Researcher: The target is a carrier domain-containing protein from Thalassobaculum, possibly just one domain of it: MSAERFETVCAVVAETLDVDRAEIDADTCSATLPLWDSLAHLMIINAVEKRFDIVLPRRDAYTVRNVGELAGLVDRQLATGA

The starting antibody Fv, numbered sequentially along each chain, is: VH: EVQLVESGGGLVQPGGSLRLSCAASGFTFSDYDMSWVRQAPGKGLEWVSLIGENGAITYYADSVKGRFTISRDNSKNTLYLQMNSLRAEDTAVYYCARGTFPFPGIELDVWGQGTLVTVSS VL: DIQMTQSPSSLSASVGDRVTITCQASQDDDGFLNWYQQKPGKAPKLLIYDTTNLETGVPSRFSGSGSGTDFTFTISSLQPEDIATYYCQQLDVDTFTFGQGTKVEIK

This is the structural model for those sequences.
Amino acid sequence: MSAERFETVCAVVAETLDVDRAEIDADTCSATLPLWDSLAHLMIINAVEKRFDIVLPRRDAYTVRNVGELAGLVDRQLATGA
Amino acid sequence: EVQLVESGGGLVQPGGSLRLSCAASGFTFSDYDMSWVRQAPGKGLEWVSLIGENGAITYYADSVKGRFTISRDNSKNTLYLQMNSLRAEDTAVYYCARGTFPFPGIELDVWGQGTLVTVSS
Amino acid sequence: DIQMTQSPSSLSASVGDRVTITCQASQDDDGFLNWYQQKPGKAPKLLIYDTTNLETGVPSRFSGSGSGTDFTFTISSLQPEDIATYYCQQLDVDTFTFGQGTKVEIK
């Protein structure tokens, strides 16, 4: 996974939640960022799908536990298309 | 017993305002996203608004955006819908509904009995 | 946005008949497809979630199937208490969309 892809995922998360990019890292999750509730999770998945022009497997997307896992899912989905 | 009870409906003139309340009991209210769904007389179901567990994130149908405000008070187990600039087409029974939790949190598994809002001159 | 189209908009059938209602999504986004029952004068009730799963307490004569854009709700043997309007709902992250409903009556 490229550093550029990971940075893009973090930027999408920060933009969707309207927080500073500096608050987002691979370990960011609902426990570390209270704005990240279940509705925010749905918004983040949609925003990521739109940014990368992909469709994430919905059950996998809803079970990611942090930004790192989300980025891994995005990377795997893009590789499937490559 | 899981229950949702809506209140605050009534007759109001066009341009008027109403505030709907939905009292929740029998479950941990703060763990669930919540929705308002309405049904005009003789018509189908229309989703109106959705609010996340902590109240920070909201969505609205285009037909109500800018006029309605969804909110919640988790300390009182209560969901609200502030309706302003009401129009005749807002006439409907308004239902409060719970999104399923813990995952995937998006099916409306518990519904209240509804409260009627009539917008008429 | 995903639009949900139900067919038929209404039907009449005899007790014991097999009833089939279809729901077509405008796009395949691998979302969740639910079915709700609304009896006259009552609030909606969730019957089937995630295409095929019966909610607790729902009789086994109700079933759901389908994939992609085409989904089917079936009552294997219509009963008098099944007089209701049935709605499909697909949850897309951008919109929460109900079908227009199918009214089921007894002949």
């Amino acid at each position: 996974m490229s550093a550029e892809r990971f940075e893009t995922v973090c930027a999408v998360v920060a933009e969707t939640l309207d927080v500073d990019r500096a608050e987002i890292d691979a370990d960011t999750c609902s426990a570390t960022l209270p704005l990240w509730d279940s509705l925010a999770h749905l918004m983040i998945i949609n925003a990521v799908e739109k940014r990368f022009d992909i469709v994430l497997p919905r059950r996998d997307a809803y079970t990611v536990r942090n930004v790192g896992e989300l980025a891994g899912l995005v990377d795997r989905q893009l590789a499937t298309g490559a | 017993e899981v229950q949702l009870v809506e209140s605050g409906g009534g007759l109001v003139q066009p341009g008027g305002s109403l505030r709907l309340s939905c009292a929740a009991s029998g479950f941990t209210f703060s763990d669930y996203d919540m929705s308002w769904v309405r049904q005009a007389p003789g018509k189908g179901l229309e989703w109106v608004s959705l609010i996340g567990e902590n109240g920070a994130i909201t969505y609205y149908a285009d037909s109500v955006k800018g006029r309605f405000t969804i909110s919640r008070d988790n300390s009182k187990n209560t969901l609200y819908l502030q309706m302003n600039s009401l129009r005749a087409e807002d006439t409907a029974v308004y239902y409060c509904a719970r999104g399923t939790f813990p995952f995937p949190g998006i099916e409306l598994d518990v519904w209240g009995q509804g409260t009627l809002v009539t917008v008429s001159s | 946005d995903i639009q949900m189209t139900q067919s038929p908009s209404s039907l009449s059938a005899s007790v014991g008949d097999r009833v089939t209602i279809t729901c077509q999504a405008s796009q395949d986004d691998d979302g969740f497809l639910n079915w709700y029952q609304q009896k006259p004068g009552k609030a909606p009730k969730l019957l089937i979630y995630d295409t095929t799963n019966l909610e607790t307490g729902v009789p086994s004569r109700f079933s759901g199937s389908g994939s992609g854009t085409d989904f089917t709700f079936t009552i294997s043997s219509l009963q008098p208490e099944d007089i209701a309007t049935y709605y499909c709902q697909q949850l897309d992250v951008d919109t929460f969309t109900f079908g227009q409903g199918t009214k089921v009556e007894i002949k």

Modeller: All structures and outcomes here are computed by a model, so they are plausible but untested.

Researcher: With H: and L: marking the antibody's heavy and light chains, and target residues unprefixed, what does L:Asp30 to Val in CDR-L1 do?

Modeller: The starting design has no reliable pose, so the aspartate has no known partners. With valine, computed binding goes down. The pose stays uncertain, so contacts offer no explanation, and the start remains the incumbent, our best design so far.

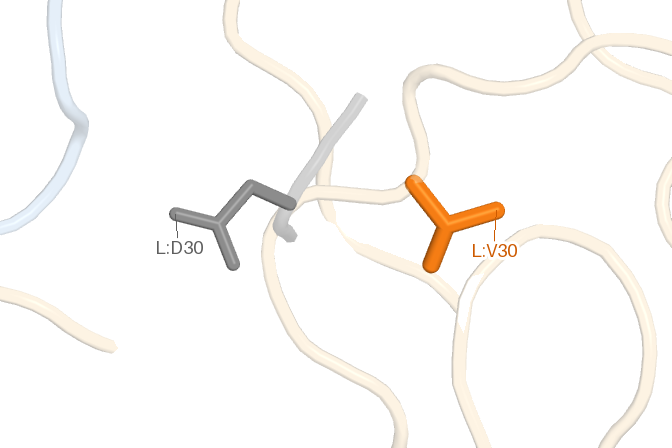
L:Asp30 to Val, with the old side chain gray and the new one orange; target residues, blue in close-ups, are too distant to appear. Only one of the repeated predictions is pictured each time, with dashes for its possible hydrogen bonds; only those that persist from model to model count as bonds in the text.

Researcher: What about H:Gly52 to Ala in CDR-H2 together with H:Phe103 to Val in CDR-H3?

Modeller: Neither original residue has contacts we can trust. This design is a poorer predicted binder and still has no settled pose. We can't tell which swap is responsible, and both are dropped.

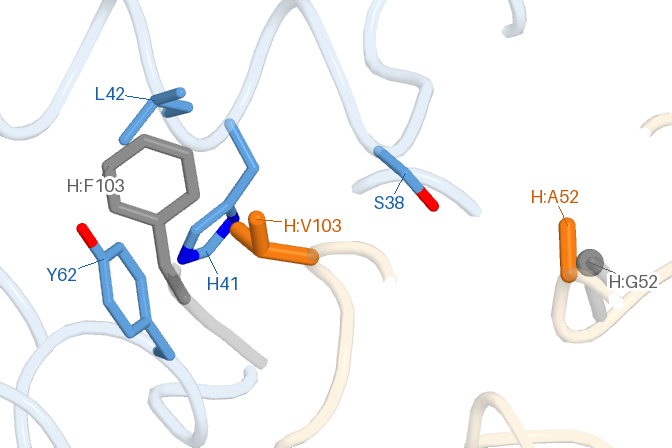
H:Gly52 to Ala and H:Phe103 to Val, with target Ser38, His41, Leu42 and Tyr62.

Researcher: And H:Ile57 to Leu in CDR-H2, where the old contacts are also unknown?

Modeller: Computed binding goes up, making this the incumbent. A credible pose appears, with the leucine against Leu39, Ala40 and Met43 on a target helix. Both residues are hydrophobic and equal in size, but leucine branches farther from the backbone, which may fit this nonpolar patch better.

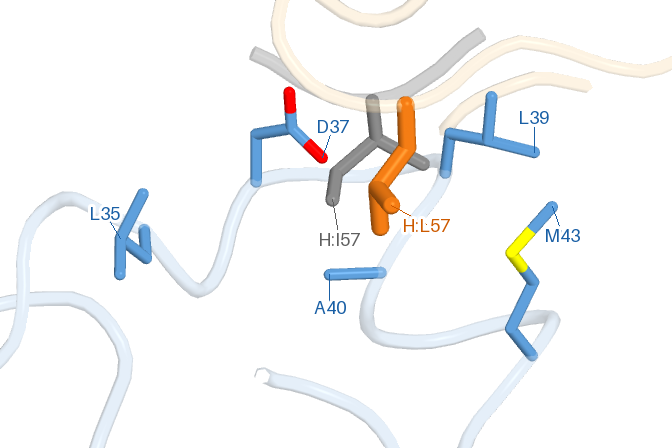
H:Ile57 to Leu, with target Leu35, Asp37, Leu39, Ala40 and Met43.

Researcher: H:Pro102 in CDR-H3 makes no consistent contact with the target. What happens with H:Pro102 to Gly?

Modeller: The design is predicted to bind much worse, and its pose becomes unreliable. Proline restricts the backbone while glycine frees it, so the loop may lose a shape that this design depends on. The incumbent stays.

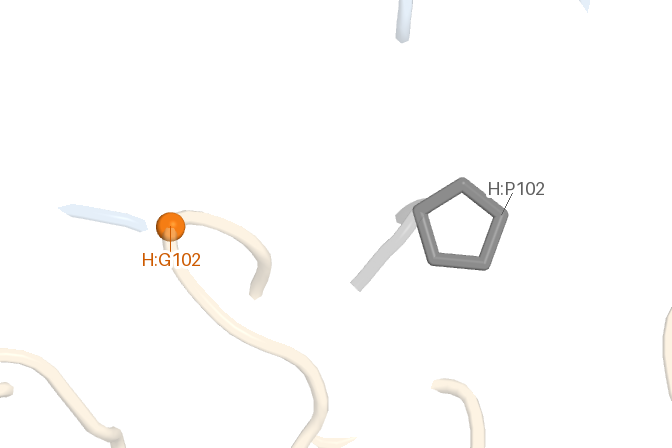
H:Pro102 to Gly, with no target residue near enough to show.

Researcher: Suppose H:Pro102 to Gly comes with H:Asp33 to Pro in CDR-H1. The aspartate hydrogen-bonds to Ser38.

Modeller: That pair is predicted to strengthen binding, and both swaps are carried forward. H:Pro33 rests against Ser38, while H:Gly102 has no lasting contact. H:Phe101 gains packing on Ser38 and Leu42, and H:Phe103 on Thr63, though H:Pro104 leaves Ser38. Since the glycine alone did badly, H:Pro33 makes the difference here, perhaps by removing a charge that is costly to bury. Whether the glycine helps alongside it is unknown.

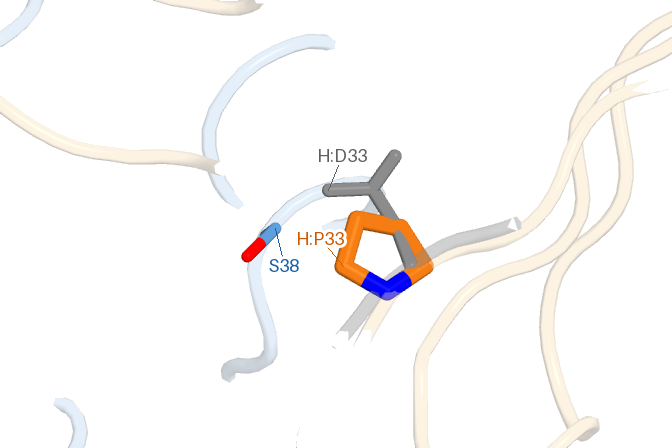
H:Asp33 to Pro, with target Ser38.

Researcher: How does H:Thr58 to Ala fare? That CDR-H2 threonine only brushes Leu39 and Met43.

Modeller: Computed binding is about level, so the incumbent stands. Alanine still grazes Leu39, and L:Leu91 loses its packing on Leu42. The threonine side chain probably contributes little.

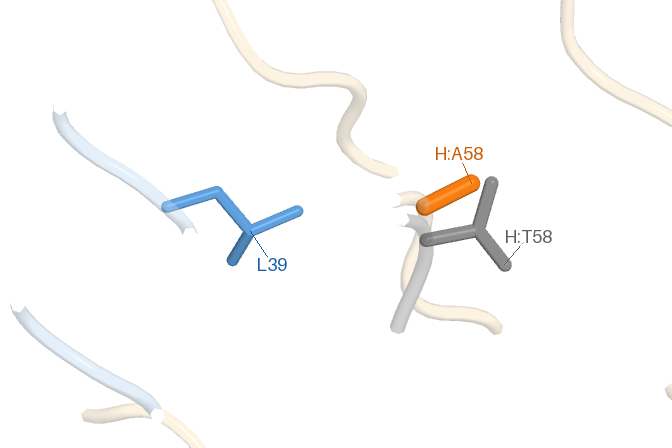
H:Thr58 to Ala, with target Leu39.

Researcher: H:Asn54, also in CDR-H2, hydrogen-bonds through its backbone to Asp37. What about H:Asn54 to Ser?

Modeller: It is predicted to bind about as well, and isn't adopted. Serine keeps the backbone bond and adds one from its hydroxyl to Asp37, while H:Phe101 comes off Leu42. Gain and loss may cancel, and either small polar residue seems to suit this target loop.

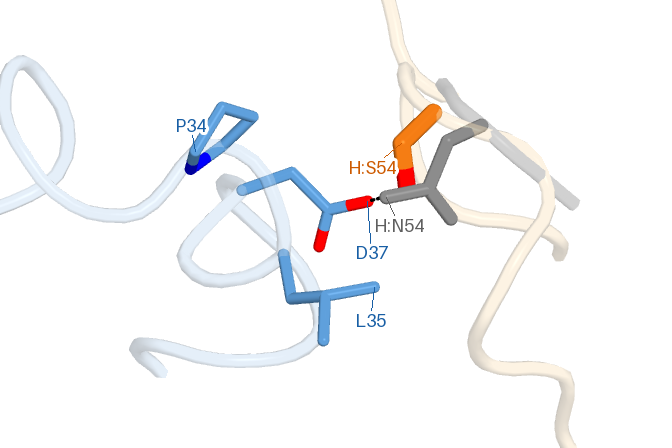
H:Asn54 to Ser, with target Pro34, Leu35 and Asp37.

Researcher: What does H:Leu50 to Arg do in CDR-H2, where the leucine sits against Leu39?

Modeller: Computed binding goes down sharply, and leucine stays. Arginine still contacts Leu39, and H:Pro104 picks up Tyr62, but H:Phe101 loses Ser38 and Leu42, and H:Phe103 loses Thr63. A long, charged side chain is probably hard to accommodate on this hydrophobic surface and may displace CDR-H3.

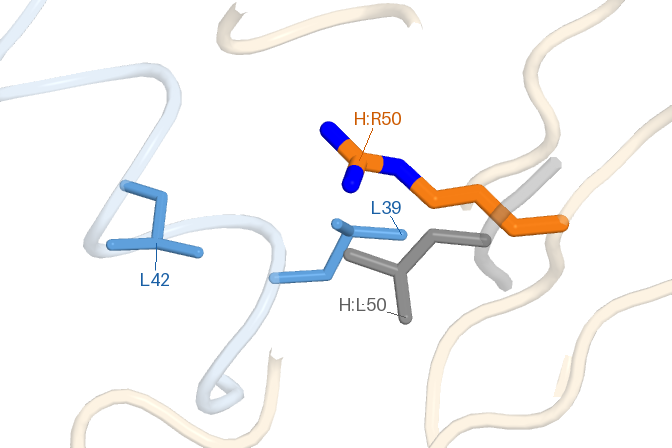
H:Leu50 to Arg, with target Leu39 and Leu42.

Researcher: And H:Pro104 to Gly? In the incumbent, this CDR-H3 proline has no persistent target contact.

Modeller: This is a better predicted binder and becomes the incumbent. The glycine has no persistent contact either, and the design loses both L:Phe32's packing on Tyr62 and L:Asp50's salt bridge with Arg59. Contacts therefore don't explain the gain. Possibly the freer backbone lets the loop settle with less strain.

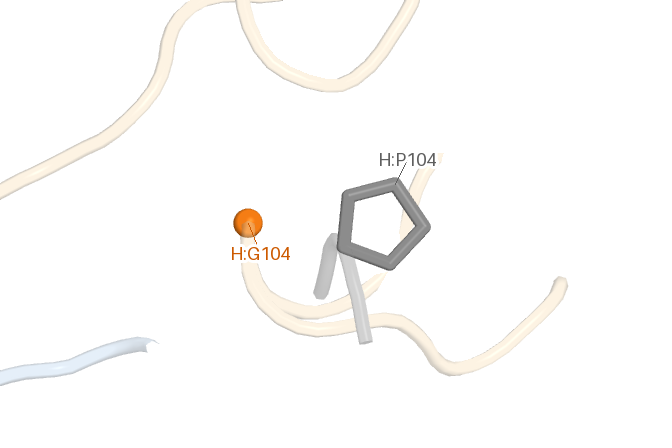
H:Pro104 to Gly, with no target residue within drawing range.

Researcher: H:Phe101 in CDR-H3 now lies against Ser38, His41, Leu42 and Tyr62. What comes of H:Phe101 to Ile?

Modeller: The swap is predicted to weaken binding and is dropped. Isoleucine retains only Ser38, and H:Asn54 loses a hydrogen bond to Asp37. Being hydrophobic seems insufficient here: the broad aromatic ring probably spans the two target helices in a way isoleucine cannot.

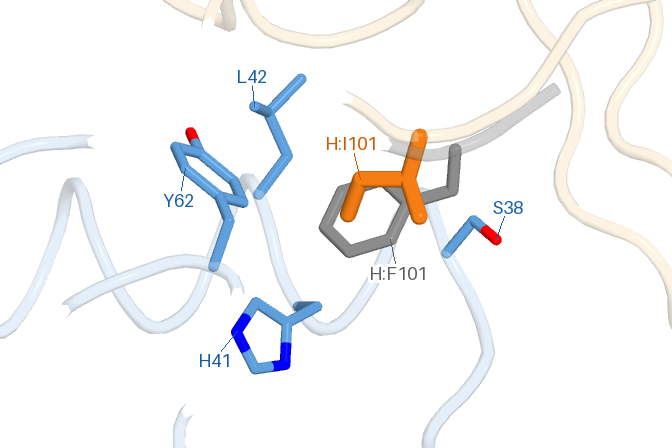
H:Phe101 to Ile, with target Ser38, His41, Leu42 and Tyr62.

Researcher: Take H:Gly105 to Ala in CDR-H3 with L:Asp92 to Glu in CDR-L3. The glycine skims Leu42 and Tyr62, and the aspartate forms a salt bridge with Arg58.

Modeller: The design is predicted to bind worse, so neither is kept. Glutamate preserves the salt bridge, while alanine has no regular contact. H:Phe101 gains Leu39 but loses His41, H:Pro33 leaves Ser38, and H:Tyr59 leaves Leu39. The heavy chain seems to shift, though this design can't pin that on either swap.

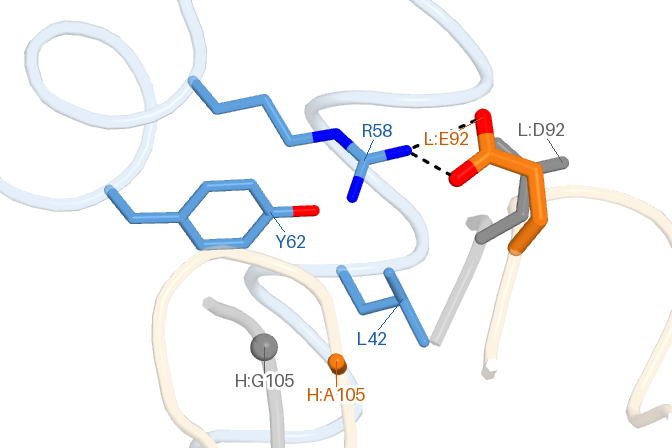
H:Gly105 to Ala and L:Asp92 to Glu, with target Leu42, Arg58 and Tyr62.

Researcher: What about L:Asp30 to Gly? The aspartate now hydrogen-bonds to the backbone of Arg58.

Modeller: Computed binding hardly moves, and the incumbent stays. Glycine only grazes Val55 and Arg58, but the backbone of neighboring L:Asp29 forms a hydrogen bond to Arg58, which may compensate.

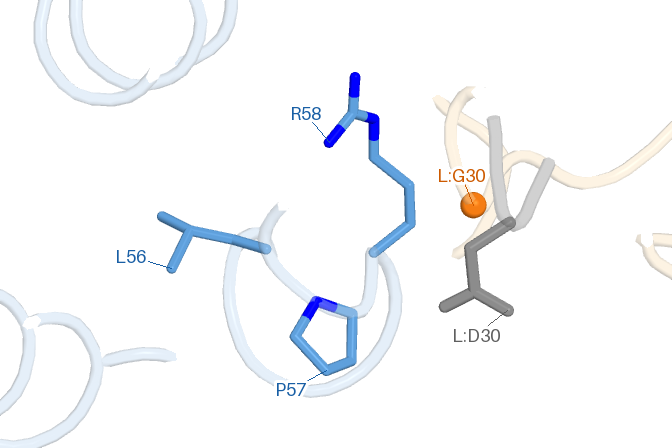
L:Asp30 to Gly, with target Leu56, Pro57 and Arg58.

Researcher: Consider H:Asn54 to Leu with H:Gly55 to Lys in CDR-H2. The asparagine now hydrogen-bonds to Pro34's backbone and, through both side chain and backbone, to Asp37. The glycine lightly touches Asp37.

Modeller: That is a far poorer predicted binder, and both swaps are discarded. Leucine lies against Pro34 and Asp37 but keeps only the backbone bond. Lysine merely brushes Asp37, forming no salt bridge, and L:Val93 gains Met43. Losing the polar side chain is a plausible cause, since serine was tolerated, but replacing a flexible glycine could matter too.

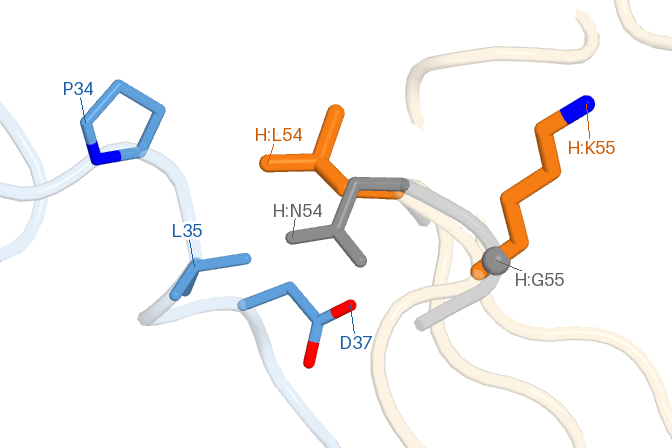
H:Asn54 to Leu and H:Gly55 to Lys, with target Pro34, Leu35 and Asp37.

Researcher: H:Glu53, in the same loop, packs against Asp37 and Ser38. Its backbone hydrogen-bonds to Asp37, and it bonds to Ser38's side chain and backbone, but its negative charge is close to Asp37's. What does H:Glu53 to Arg do?

Modeller: Computed binding goes down steeply, so glutamate stays. The variant has no dependable pose. Ser38 begins a helix, where exposed backbone NH groups welcome an acceptor such as a carboxylate. Arginine's side chain can't play that role, which probably outweighs any relief of the repulsion.

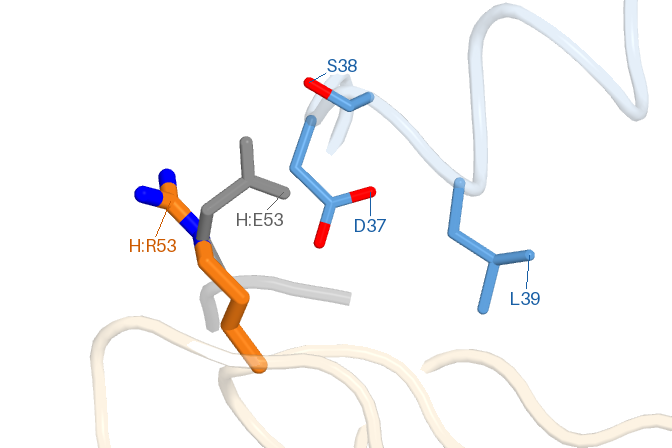
H:Glu53 to Arg, with target Asp37, Ser38 and Leu39.

Researcher: What happens with H:Gly105 to Ile alone, given the glycine's light contact with Leu42 and Tyr62?

Modeller: It is predicted to weaken binding and isn't kept. Isoleucine just reaches Arg58, and H:Phe103 gains a backbone hydrogen bond to that arginine. However, H:Pro33 loses Ser38, H:Tyr59 loses Leu39 and H:Phe101 loses His41, exactly as in the design containing alanine here. That suggests the loop needs glycine's small size or backbone freedom.

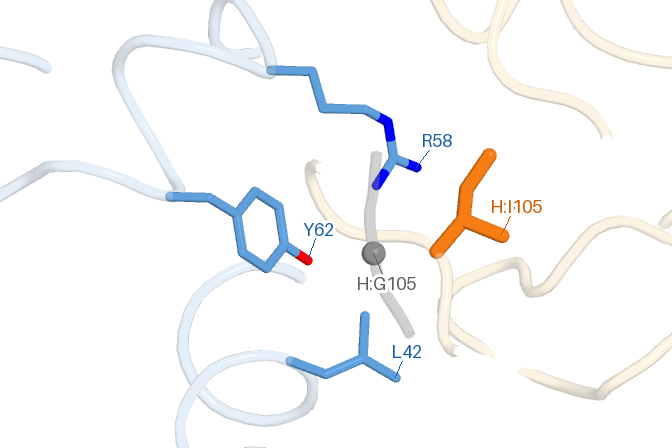
H:Gly105 to Ile, with target Leu42, Arg58 and Tyr62.

Researcher: And L:Leu91 to Met in CDR-L3, where the leucine makes only glancing contact with Leu42?

Modeller: It is a comparable predicted binder, so leucine remains. Methionine finds no stable partner, while L:Asp92 gains packing on Tyr62. This position appears to carry little of the interface.

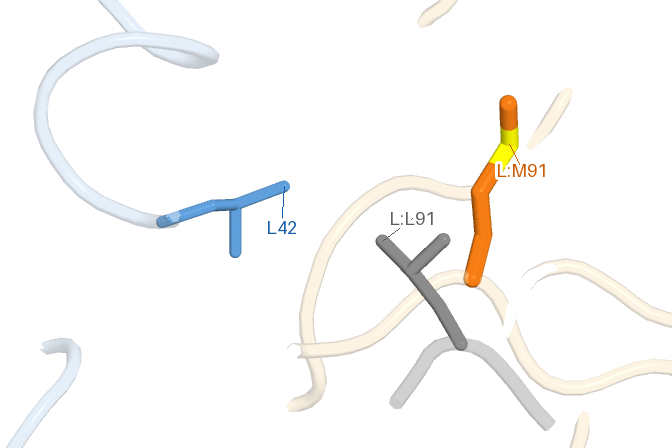
L:Leu91 to Met, with target Leu42.

Researcher: L:Val93, in that loop too, rests on Asn46. How does L:Val93 to Met do?

Modeller: Computed binding is essentially unchanged, and the incumbent holds. The longer methionine keeps Asn46 and also reaches Leu42. The extra contact may be offset by the cost of fixing a flexible side chain in place.

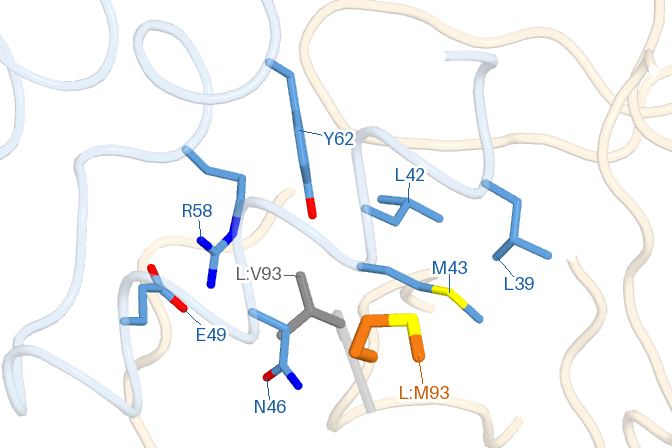
L:Val93 to Met, with target residues including Leu42, Met43 and Asn46.

Researcher: What about L:Asp29 to Phe in CDR-L1? The aspartate just skirts Val55 and Arg58.

Modeller: The design is predicted to bind much the same and isn't taken forward. Phenylalanine touches those residues just as lightly, and L:Asp30 now bonds to Arg58's backbone through its own backbone instead of its side chain. The position is probably too peripheral for a ring to add much.

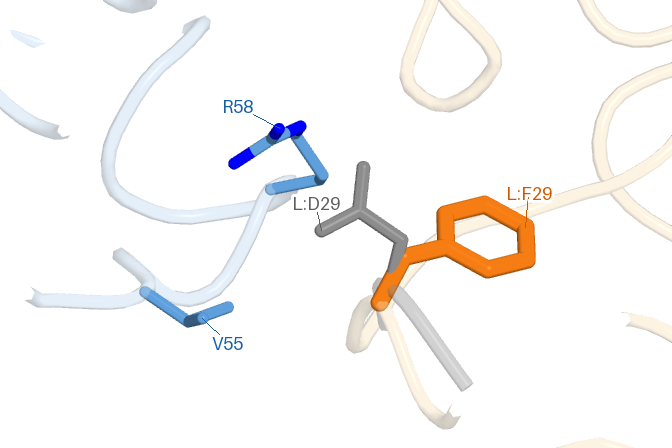
L:Asp29 to Phe, with target Val55 and Arg58.

Researcher: Which design is best overall?

Modeller: It combines H:Ile57 to Leu, H:Asp33 to Pro, H:Pro102 to Gly and H:Pro104 to Gly with the original light chain. It is predicted to bind far better than the start, and its modelled interface is well defined.

Its sequence is: VH: EVQLVESGGGLVQPGGSLRLSCAASGFTFSDYPMSWVRQAPGKGLEWVSLIGENGALTYYADSVKGRFTISRDNSKNTLYLQMNSLRAEDTAVYYCARGTFGFGGIELDVWGQGTLVTVSS VL: DIQMTQSPSSLSASVGDRVTITCQASQDDDGFLNWYQQKPGKAPKLLIYDTTNLETGVPSRFSGSGSGTDFTFTISSLQPEDIATYYCQQLDVDTFTFGQGTKVEIK

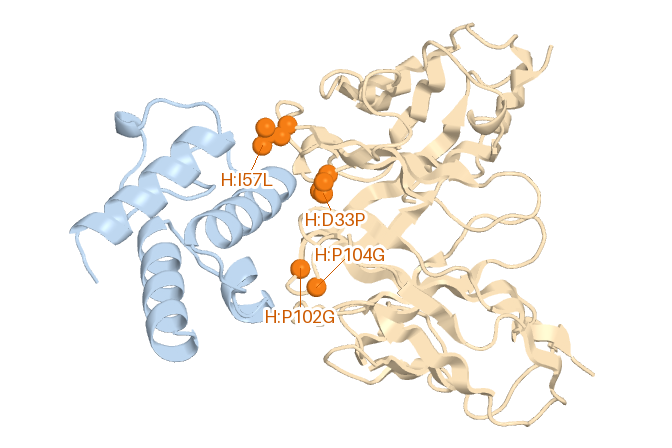
The whole final complex, with the target pale blue, the binder pale orange and side chains that differ from the start as orange spheres.

Researcher: So what does this target want from a binder?

Modeller: The predictions favor nonpolar cover over the helix bearing Leu39, Leu42 and Met43. H:Leu50, H:Leu57 and H:Tyr59 gather around Leu39, H:Ile106 and L:Phe96 meet Leu42, and the aromatic H:Phe101 bridges to Tyr62. Around Asp37 and Ser38, they favor the hydrogen-bond acceptor H:Glu53, a small polar residue at H:54, and proline at H:33.

At the margins, L:Asp92 pairs with Arg58 and L:Asp94 with Lys50, while L:Phe32 and H:Phe103 lie against Arg58 and Arg59, though no swap isolates their value. In CDR-H3, glycine is preferred at H:104 and H:105, while glycine at H:102 fared well only with H:Pro33 present.

The predictions argue against arginine at H:50 or H:53, trading the ring at H:101 for isoleucine, bulk at H:105, and leucine at H:54 combined with lysine at H:55. Larger hydrophobic residues at L:29 or L:93 bring no computed gain.